Designing a minibinder against apoptogenic protein 1

A binder for this site on mitochondrial apoptogenic protein 1 from Delphacidae had to cover a long, chemically mixed surface. Aromatic and aliphatic side chains lay among charged and polar ones, mostly on helices, so burying the greasy patches risked cutting their polar neighbours off from water. Nothing was measured: all structures and effects described here came from a model that predicts structure.

The target sequence, possibly a single domain, was: MSKCMERRILRHLVNIRYVSSSSTSNKSEIANPTSDLIGQPHPISNLRAVKFYIPKNENDVERQYRIKREEVQKWNDKFWIAHNTHFISERKKFLASHKKDFDDEPMSPDKLSIFYKRFLDEHWRIHLHYNYEWYKKNASLVVLALRVKLHRLKMSFFQKKS

The starting binder, with two helices and 83 residues, was: MDDAFELLLFASLDNQFSEFERAAAYAERRAGGGDDDDVASVPRRLRFFRFLARFQRFFARLYRAVNRFLDRLERRLRRRRRR

Predicted complex (target, then binder):
């Protein structure tokens, strides 16, 4: 299985969600919609912002789930803005250093790969910590989402009995 | 669940894979030097994150299966209510 095919599969999963939020729609500014709104990718983090729907009669379980989703989104966006800003800055320094030392030589993919490897090595522990937190937060989101769904099923059952 | 939940679940994969794949090109361009631990460590790290991504996809499939089951159960309860 090639790396390109694996990326296509992952992008397909993401693209299904992006199709629902079409680039021709700029409705992220609509106040208090009847459903969650998904915005355009942030120019630095490459993450889409979500404005979460707040129903009029939101119960405690639904509130906990919405608040957790907002917290995870904010945390994730903050991390990738900082990380990608740093990556862009370090890449510019590397390119400037190469131009200074080898002015008559264009940047080759081989030499650029040295930068990418160095950057990964320097930030490997940060990636490990991020993934630990990310999976922990995702697990929390799944638990809360299921609690909301089970609560709704219970309300449907009780309405039938009353 | 809704599209926003799954978007959050998969949010960072493109960012991480882009960074790791660029670094993996270093090992490929220096291929043949299998004794260098510094070079060999990049493919190991990439395989680790590919495993995590596969685990994430499996988890998402399981979650969707649970959702489909709960939706089917909810439809059964609604049909019984109409009778």
């Amino acid at each position: 299985m090639s790396k390109c095919m694996e990326r296509r599969i992952l992008r397909h999963l993401v693209n299904i969600r992006y199709v629902s939020s079409s680039s021709t729609s700029n409705k992220s500014e609509i106040a208090n919609p009847t459903s969650d709104l998904i915005g355009q990718p942030h120019p630095i983090s490459n993450l889409r912002a979500v404005k979460f729907y707040i129903p009029k009669n939101e119960n405690d379980v639904e509130r906990q789930y919405r608040i957790k989703r907002e917290e995870v989104q904010k945390w994730n966006d903050k991390f990738w803005i900082a990380h990608n800003t740093h990556f862009i800055s370090e890449r510019k320094k590397f390119l400037a250093s190469h131009k200074k030392d080898f002015d008559d030589e264009p940047m080759s993919p081989d030499k650029l790969s040295i930068f990418y490897k160095r950057f990964l090595d320097e930030h490997w522990r940060i990636h490990l910590h991020y993934n630990y937190e990310w999976y922990k937060k995702n697990a929390s989101l799944v638990v809360l989402a299921l609690r909301v769904k089970l609560h709704r099923l219970k309300m449907s059952f009780f309405q039938k009995k009353s | 669940m809704d599209d926003a939940f799954e978007l959050l679940l998969f949010a960072s994969l493109d960012n991480q894979f882009s960074e790791f794949e660029r670094a993996a090109a270093y090992a490929e361009r220096r291929a043949g030097g299998g004794d260098d631990d510094d070079v060999a460590s990049v493919p190991r790290r990439l395989r680790f994150f590919r495993f995590l991504a596969r685990f994430q996809r499996f988890f998402a499939r399981l979650y969707r299966a649970v959702n489909r089951f709960l939706d089917r159960l909810e439809r059964r309860l609604r049909r019984r209510r109409r009778r």

Each trial was made on the current lead, initially the starting design, and compared with it.

The first trial, F10Y/S12F, was predicted to be very harmful. In the binder's first helix, F10 had rested against target L13, and S12 had formed a hydrogen bond with target Y130. The variant could not be placed reliably on the target. Replacing a small hydroxyl side chain with a ring may have crowded the interface, but the two swaps could not be judged separately.

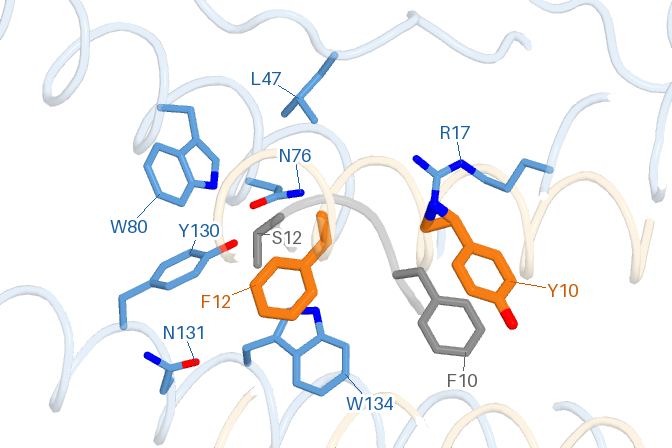
F10Y/S12F near target W80, Y130 and W134, with old side chains in gray, new ones in orange and target residues in blue. Here and below, any dashes link polar atoms that lie close in one sampled model; the description keeps to bonds found in a majority of the models.

A11L/S12R was also expected to hurt badly. Binder A11 had only grazed target L47, and its neighbour S12 again gave up the hydroxyl that bonded to target Y130. No trustworthy complex emerged. Both swaps added bulk and one added charge, so either could have been responsible.

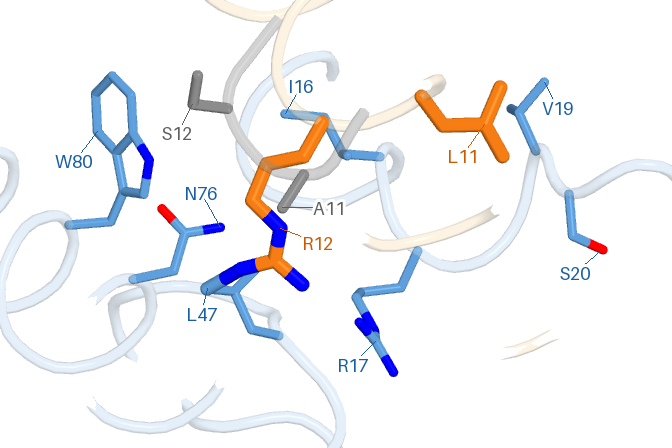
A11L/S12R with target L47, N76 and W80.

The prediction for L9V/R22I was that it would hurt. In the first helix, valine sat against target W134, which binder L9 had hardly reached, and isoleucine kept R22's contact with target Y116. Nearby, binder E19 lost its packing on target F119 and H127, while binder Y26 traded target I114 for P109 and Y116. Both new residues were beta-branched and so less suited to a helix, one possible reason for the decline.

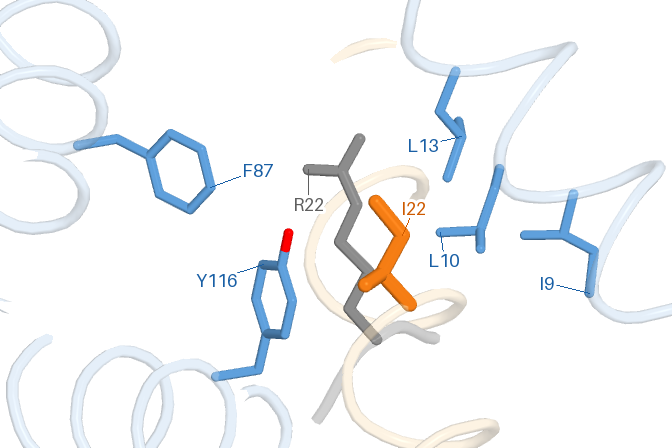
The R22I swap beside target F87 and Y116.

L8S was expected to help, and it became the current lead. Binder L8 had pressed against the polar target Q73, whereas serine only brushed target L47, Q73 and N76. The pose shifted, bringing binder F5 onto target W134 and binder A11 onto target N46 and L47. Binder S12 lost its hydrogen bond to target Y130, and binder F49 left target N131. Removing a large hydrophobic group from polar surroundings probably let the first helix settle more comfortably.

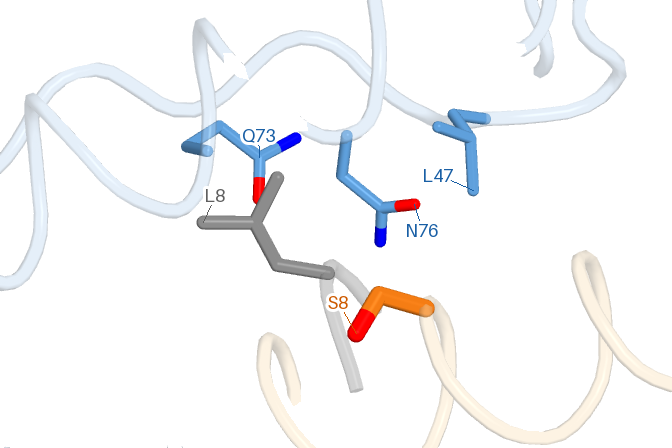
L8S with target L47, Q73 and N76, the old binder laid onto the new pose.

S12W/D71Q was predicted to do serious harm. Binder S12 now lay against target W80 and Y130, and D71, in the second helix, formed a salt bridge with target K149. The variant had no dependable pose. Removing the charge may have mattered, but this was another collapse involving a large residue at binder position 12, which suggested that space there was tight.

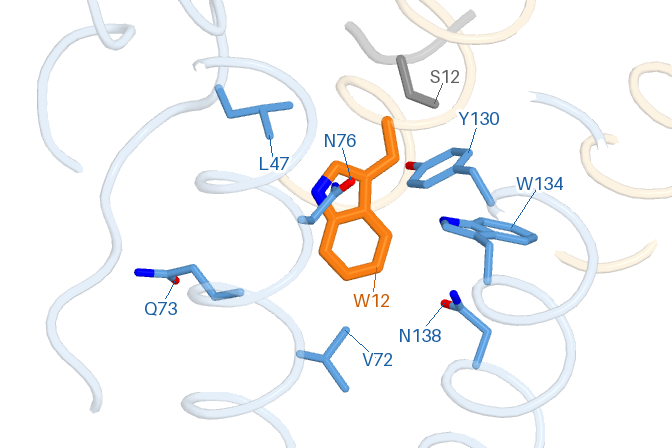
S12W among target N76, Y130 and W134.

On its own, Q56M was expected to hurt. Methionine preserved this second-helix residue's packing on target W134 and Y135 and its backbone hydrogen bond to Y135, but could not replace the glutamine's hydrogen bond to target N131. New hydrogen bonds from binder S12 and D14 did not compensate. The amide apparently mattered because it could lie against aromatic rings while satisfying a polar neighbour.

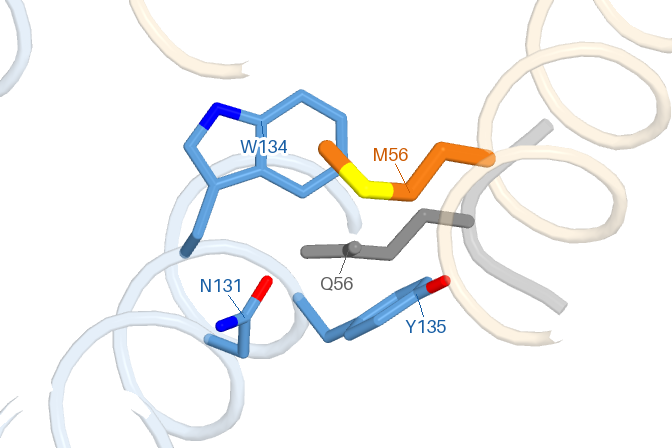
Q56M with target N131, W134 and Y135.

F55I/F59V was predicted to be harmful too. In the second helix, F55 had only skimmed target Y135, but F59 had covered target W134, N138 and V142. Neither replacement kept a consistent contact, and binder F5 and S12 also lost packing. The ring at position 59 had more to lose and was the likelier cause, although it was not changed alone.

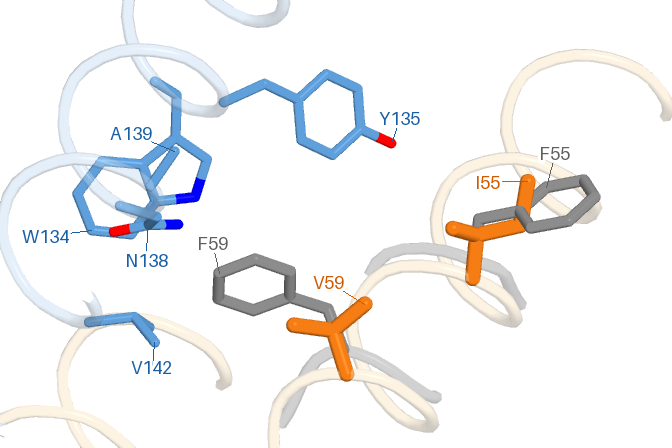
F55I/F59V facing target W134, Y135, N138 and V142.

A large loss was forecast for A4H/D38G, which was expected to hurt far more than a minor mismatch would. Binder A4 had fitted against the target's loop residues I38 and V50, while binder D38 had paired with target K117, close to the like charge of target D121. The variant could not be positioned with confidence. Histidine may have been too large for the loop, and glycine both removed a salt bridge and probably loosened the second helix.

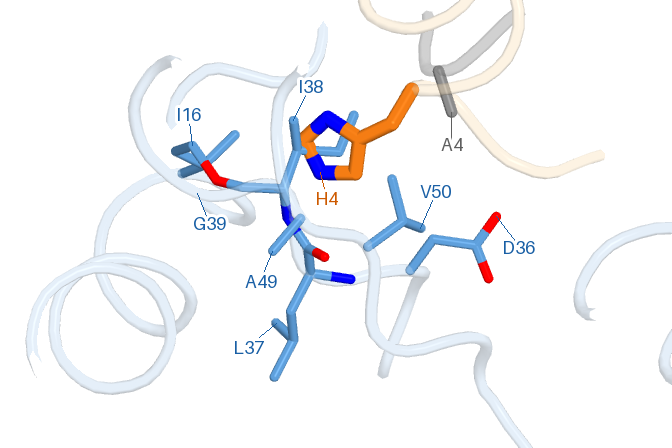
A4H near target I38 and V50, the variant laid onto the earlier design's pose.

Y63H/L70F was predicted to be helpful and took over as the current lead. In the second helix, L70 had touched only target K149, whereas phenylalanine spread across target L146, K149, L150 and L153. Histidine at binder position 63 stayed on target V142 but lost the tyrosine's contact with target A145 and hydrogen bond to target Y65. Elsewhere, binder S8 gained a hydrogen bond to target N76, while binder D2 and R81 lost contacts. Better coverage of the leucine patch was the most plausible source of the gain, though the pairing left that unproven.

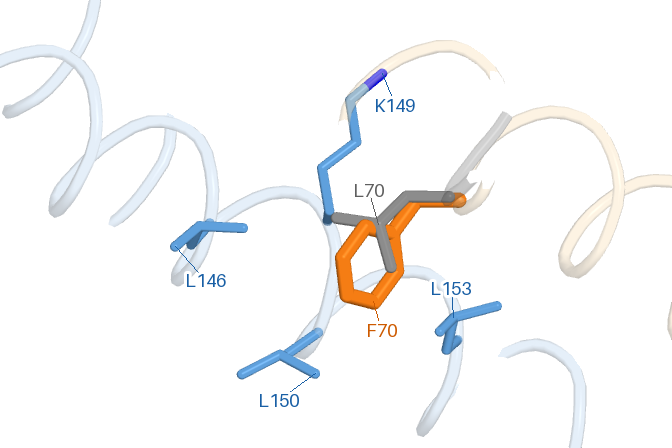
L70F against target L146, K149, L150 and L153.

S12A was predicted to be harmless, with no clear benefit, and was not kept. Alanine lay against target W80 and Y130 just as serine had. Binder S8 switched its hydrogen bond from target N76 to Q73, and binder Q16 gained one to target H127 as binder Q56 lost its own to target N131. Together with the trials that used larger residues, this suggested that small size mattered more at position 12 than the hydroxyl did.

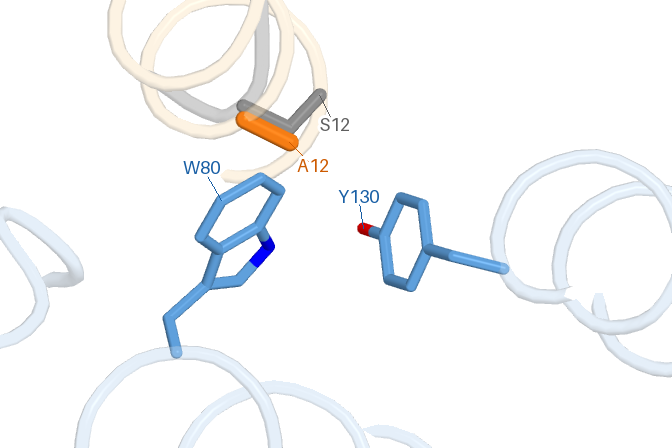
S12A beside target W80 and Y130.

Y26W/F55A was expected to help and became the current lead. Tryptophan, in the first helix, touched the same target residues as tyrosine had: S113, I114 and K117. Alanine at binder position 55 remained at the fringe of target Y135, so that ring appeared dispensable. Farther away, binder E74 gained a salt bridge with target R152, and binder R81 packed against target Q159. The broader indole may have covered its patch better, but the contacts did not show which swap was responsible.

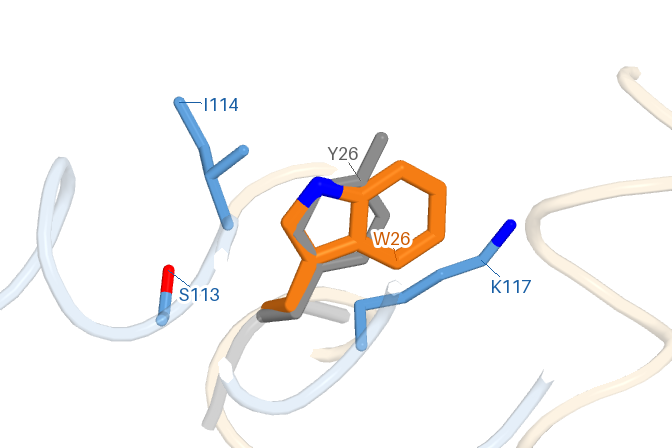
Y26W against target S113, I114 and K117.

The single swap A11D was predicted to be strongly harmful. Binder A11 had nestled against the target's loop at N46 and L47. Aspartate kept L47, lost N46, and gained a salt bridge and a hydrogen bond to target R48, the latter through the target's backbone. Those attractive contacts did not account for the result. The cost of stripping water from a carboxylate in a snug site may have outweighed them.

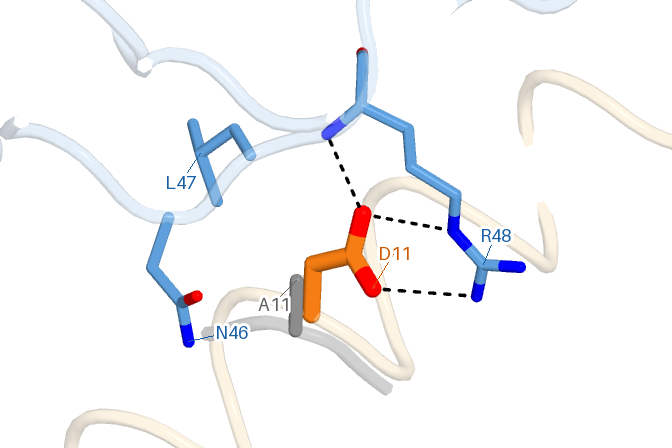
A11D with target N46, L47 and R48.

L9I was expected to hurt, although it only rearranged the side chain's carbons. Both residues packed on target W134. Binder Q16 and L52 gained contacts, but toward the far end binder E74 lost its packing on target L153 and binder R81 its hydrogen bond to target Q159. As with the earlier valine, branching close to the backbone may have suited the first helix poorly.

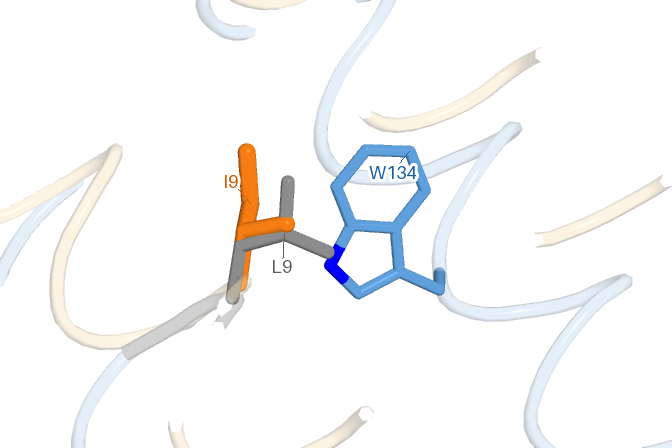
L9I beside target W134.

Shortening a second-helix leucine with L52V was predicted to be harmful. Valine still touched target N131, but binder F5 moved from target W134 to L141, binder S12 exchanged packing on target Y130 for a hydrogen bond, and binder F49 left target H127. The smaller, beta-branched residue may have supported the surrounding aromatic contacts less well.

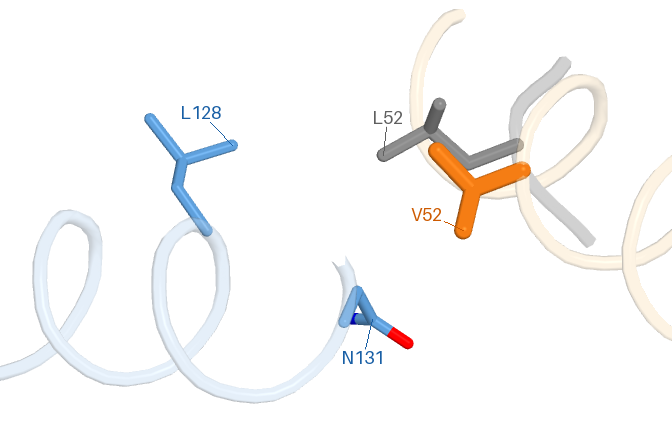
L52V with target L128 and N131.

L9I/S18R was likewise expected to hurt. Isoleucine again lay against target W134. In the same helix, S18 had made no lasting contact, and arginine only just reached target N46. Binder L77 picked up target F157, while binder R81 again lost its hydrogen bond to target Q159. Since L9I had been unfavourable alone, arginine evidently did not rescue it.

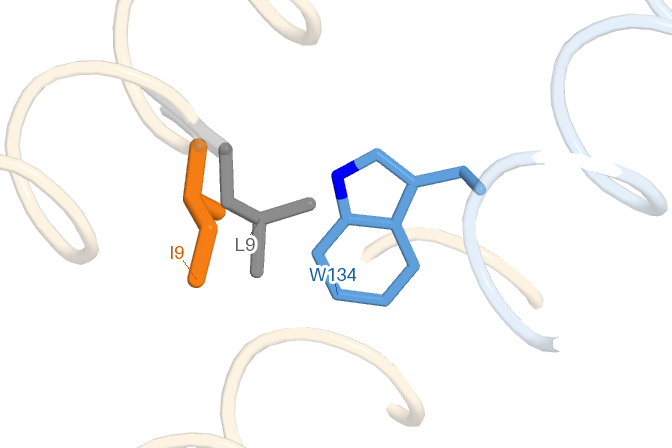
The L9I swap of this pair next to target W134.

The best design overall was the lead produced by Y26W/F55A. It carried L8S/Y26W/F55A/Y63H/L70F and was predicted to be far better than the start, with a confidently modelled interface.

Its sequence was: MDDAFELSLFASLDNQFSEFERAAAWAERRAGGGDDDDVASVPRRLRFFRFLARAQRFFARLHRAVNRFFDRLERRLRRRRRR

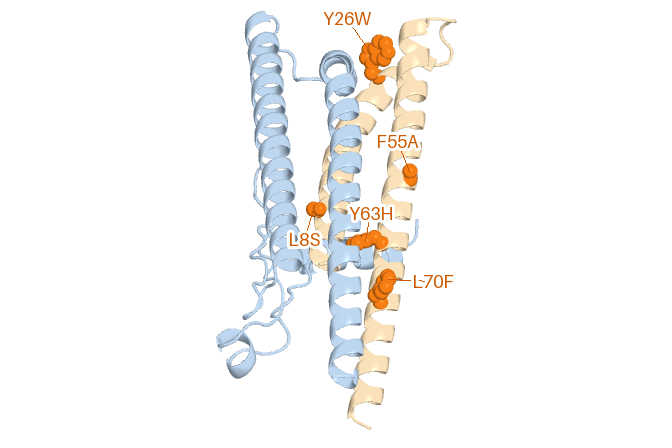
The final complex, with the target in pale blue, the binder in pale orange and side chains differing from the start as orange spheres.

The predictions favoured small binder residues where the first helix ran close to the target: serine at 8, alanine at 11, serine or alanine at 12, and probably alanine at 4. They favoured leucine at binder positions 9 and 52, and glutamine at 56 to bond with target N131. Large rings appeared suited to the broader patches, with binder W26 on target I114 and K117, F59 on target W134 and V142, and F70 on target L146, L150 and L153, although each was tested only alongside another swap. Binder position 55 needed no ring.

The modelled interface also rested on binder N15, Q16, E19 and F20 around target W80, H83 and H127, none of which was varied, and on salt bridges from binder R30, D38, R45, D71 and E74 to target D110, K117, D121, K149 and R152, respectively. The predictions argued against bulk at binder position 12, an acid at 11, beta-branched residues at 9 and 52, and trading the amide at 56 for a purely hydrophobic side chain.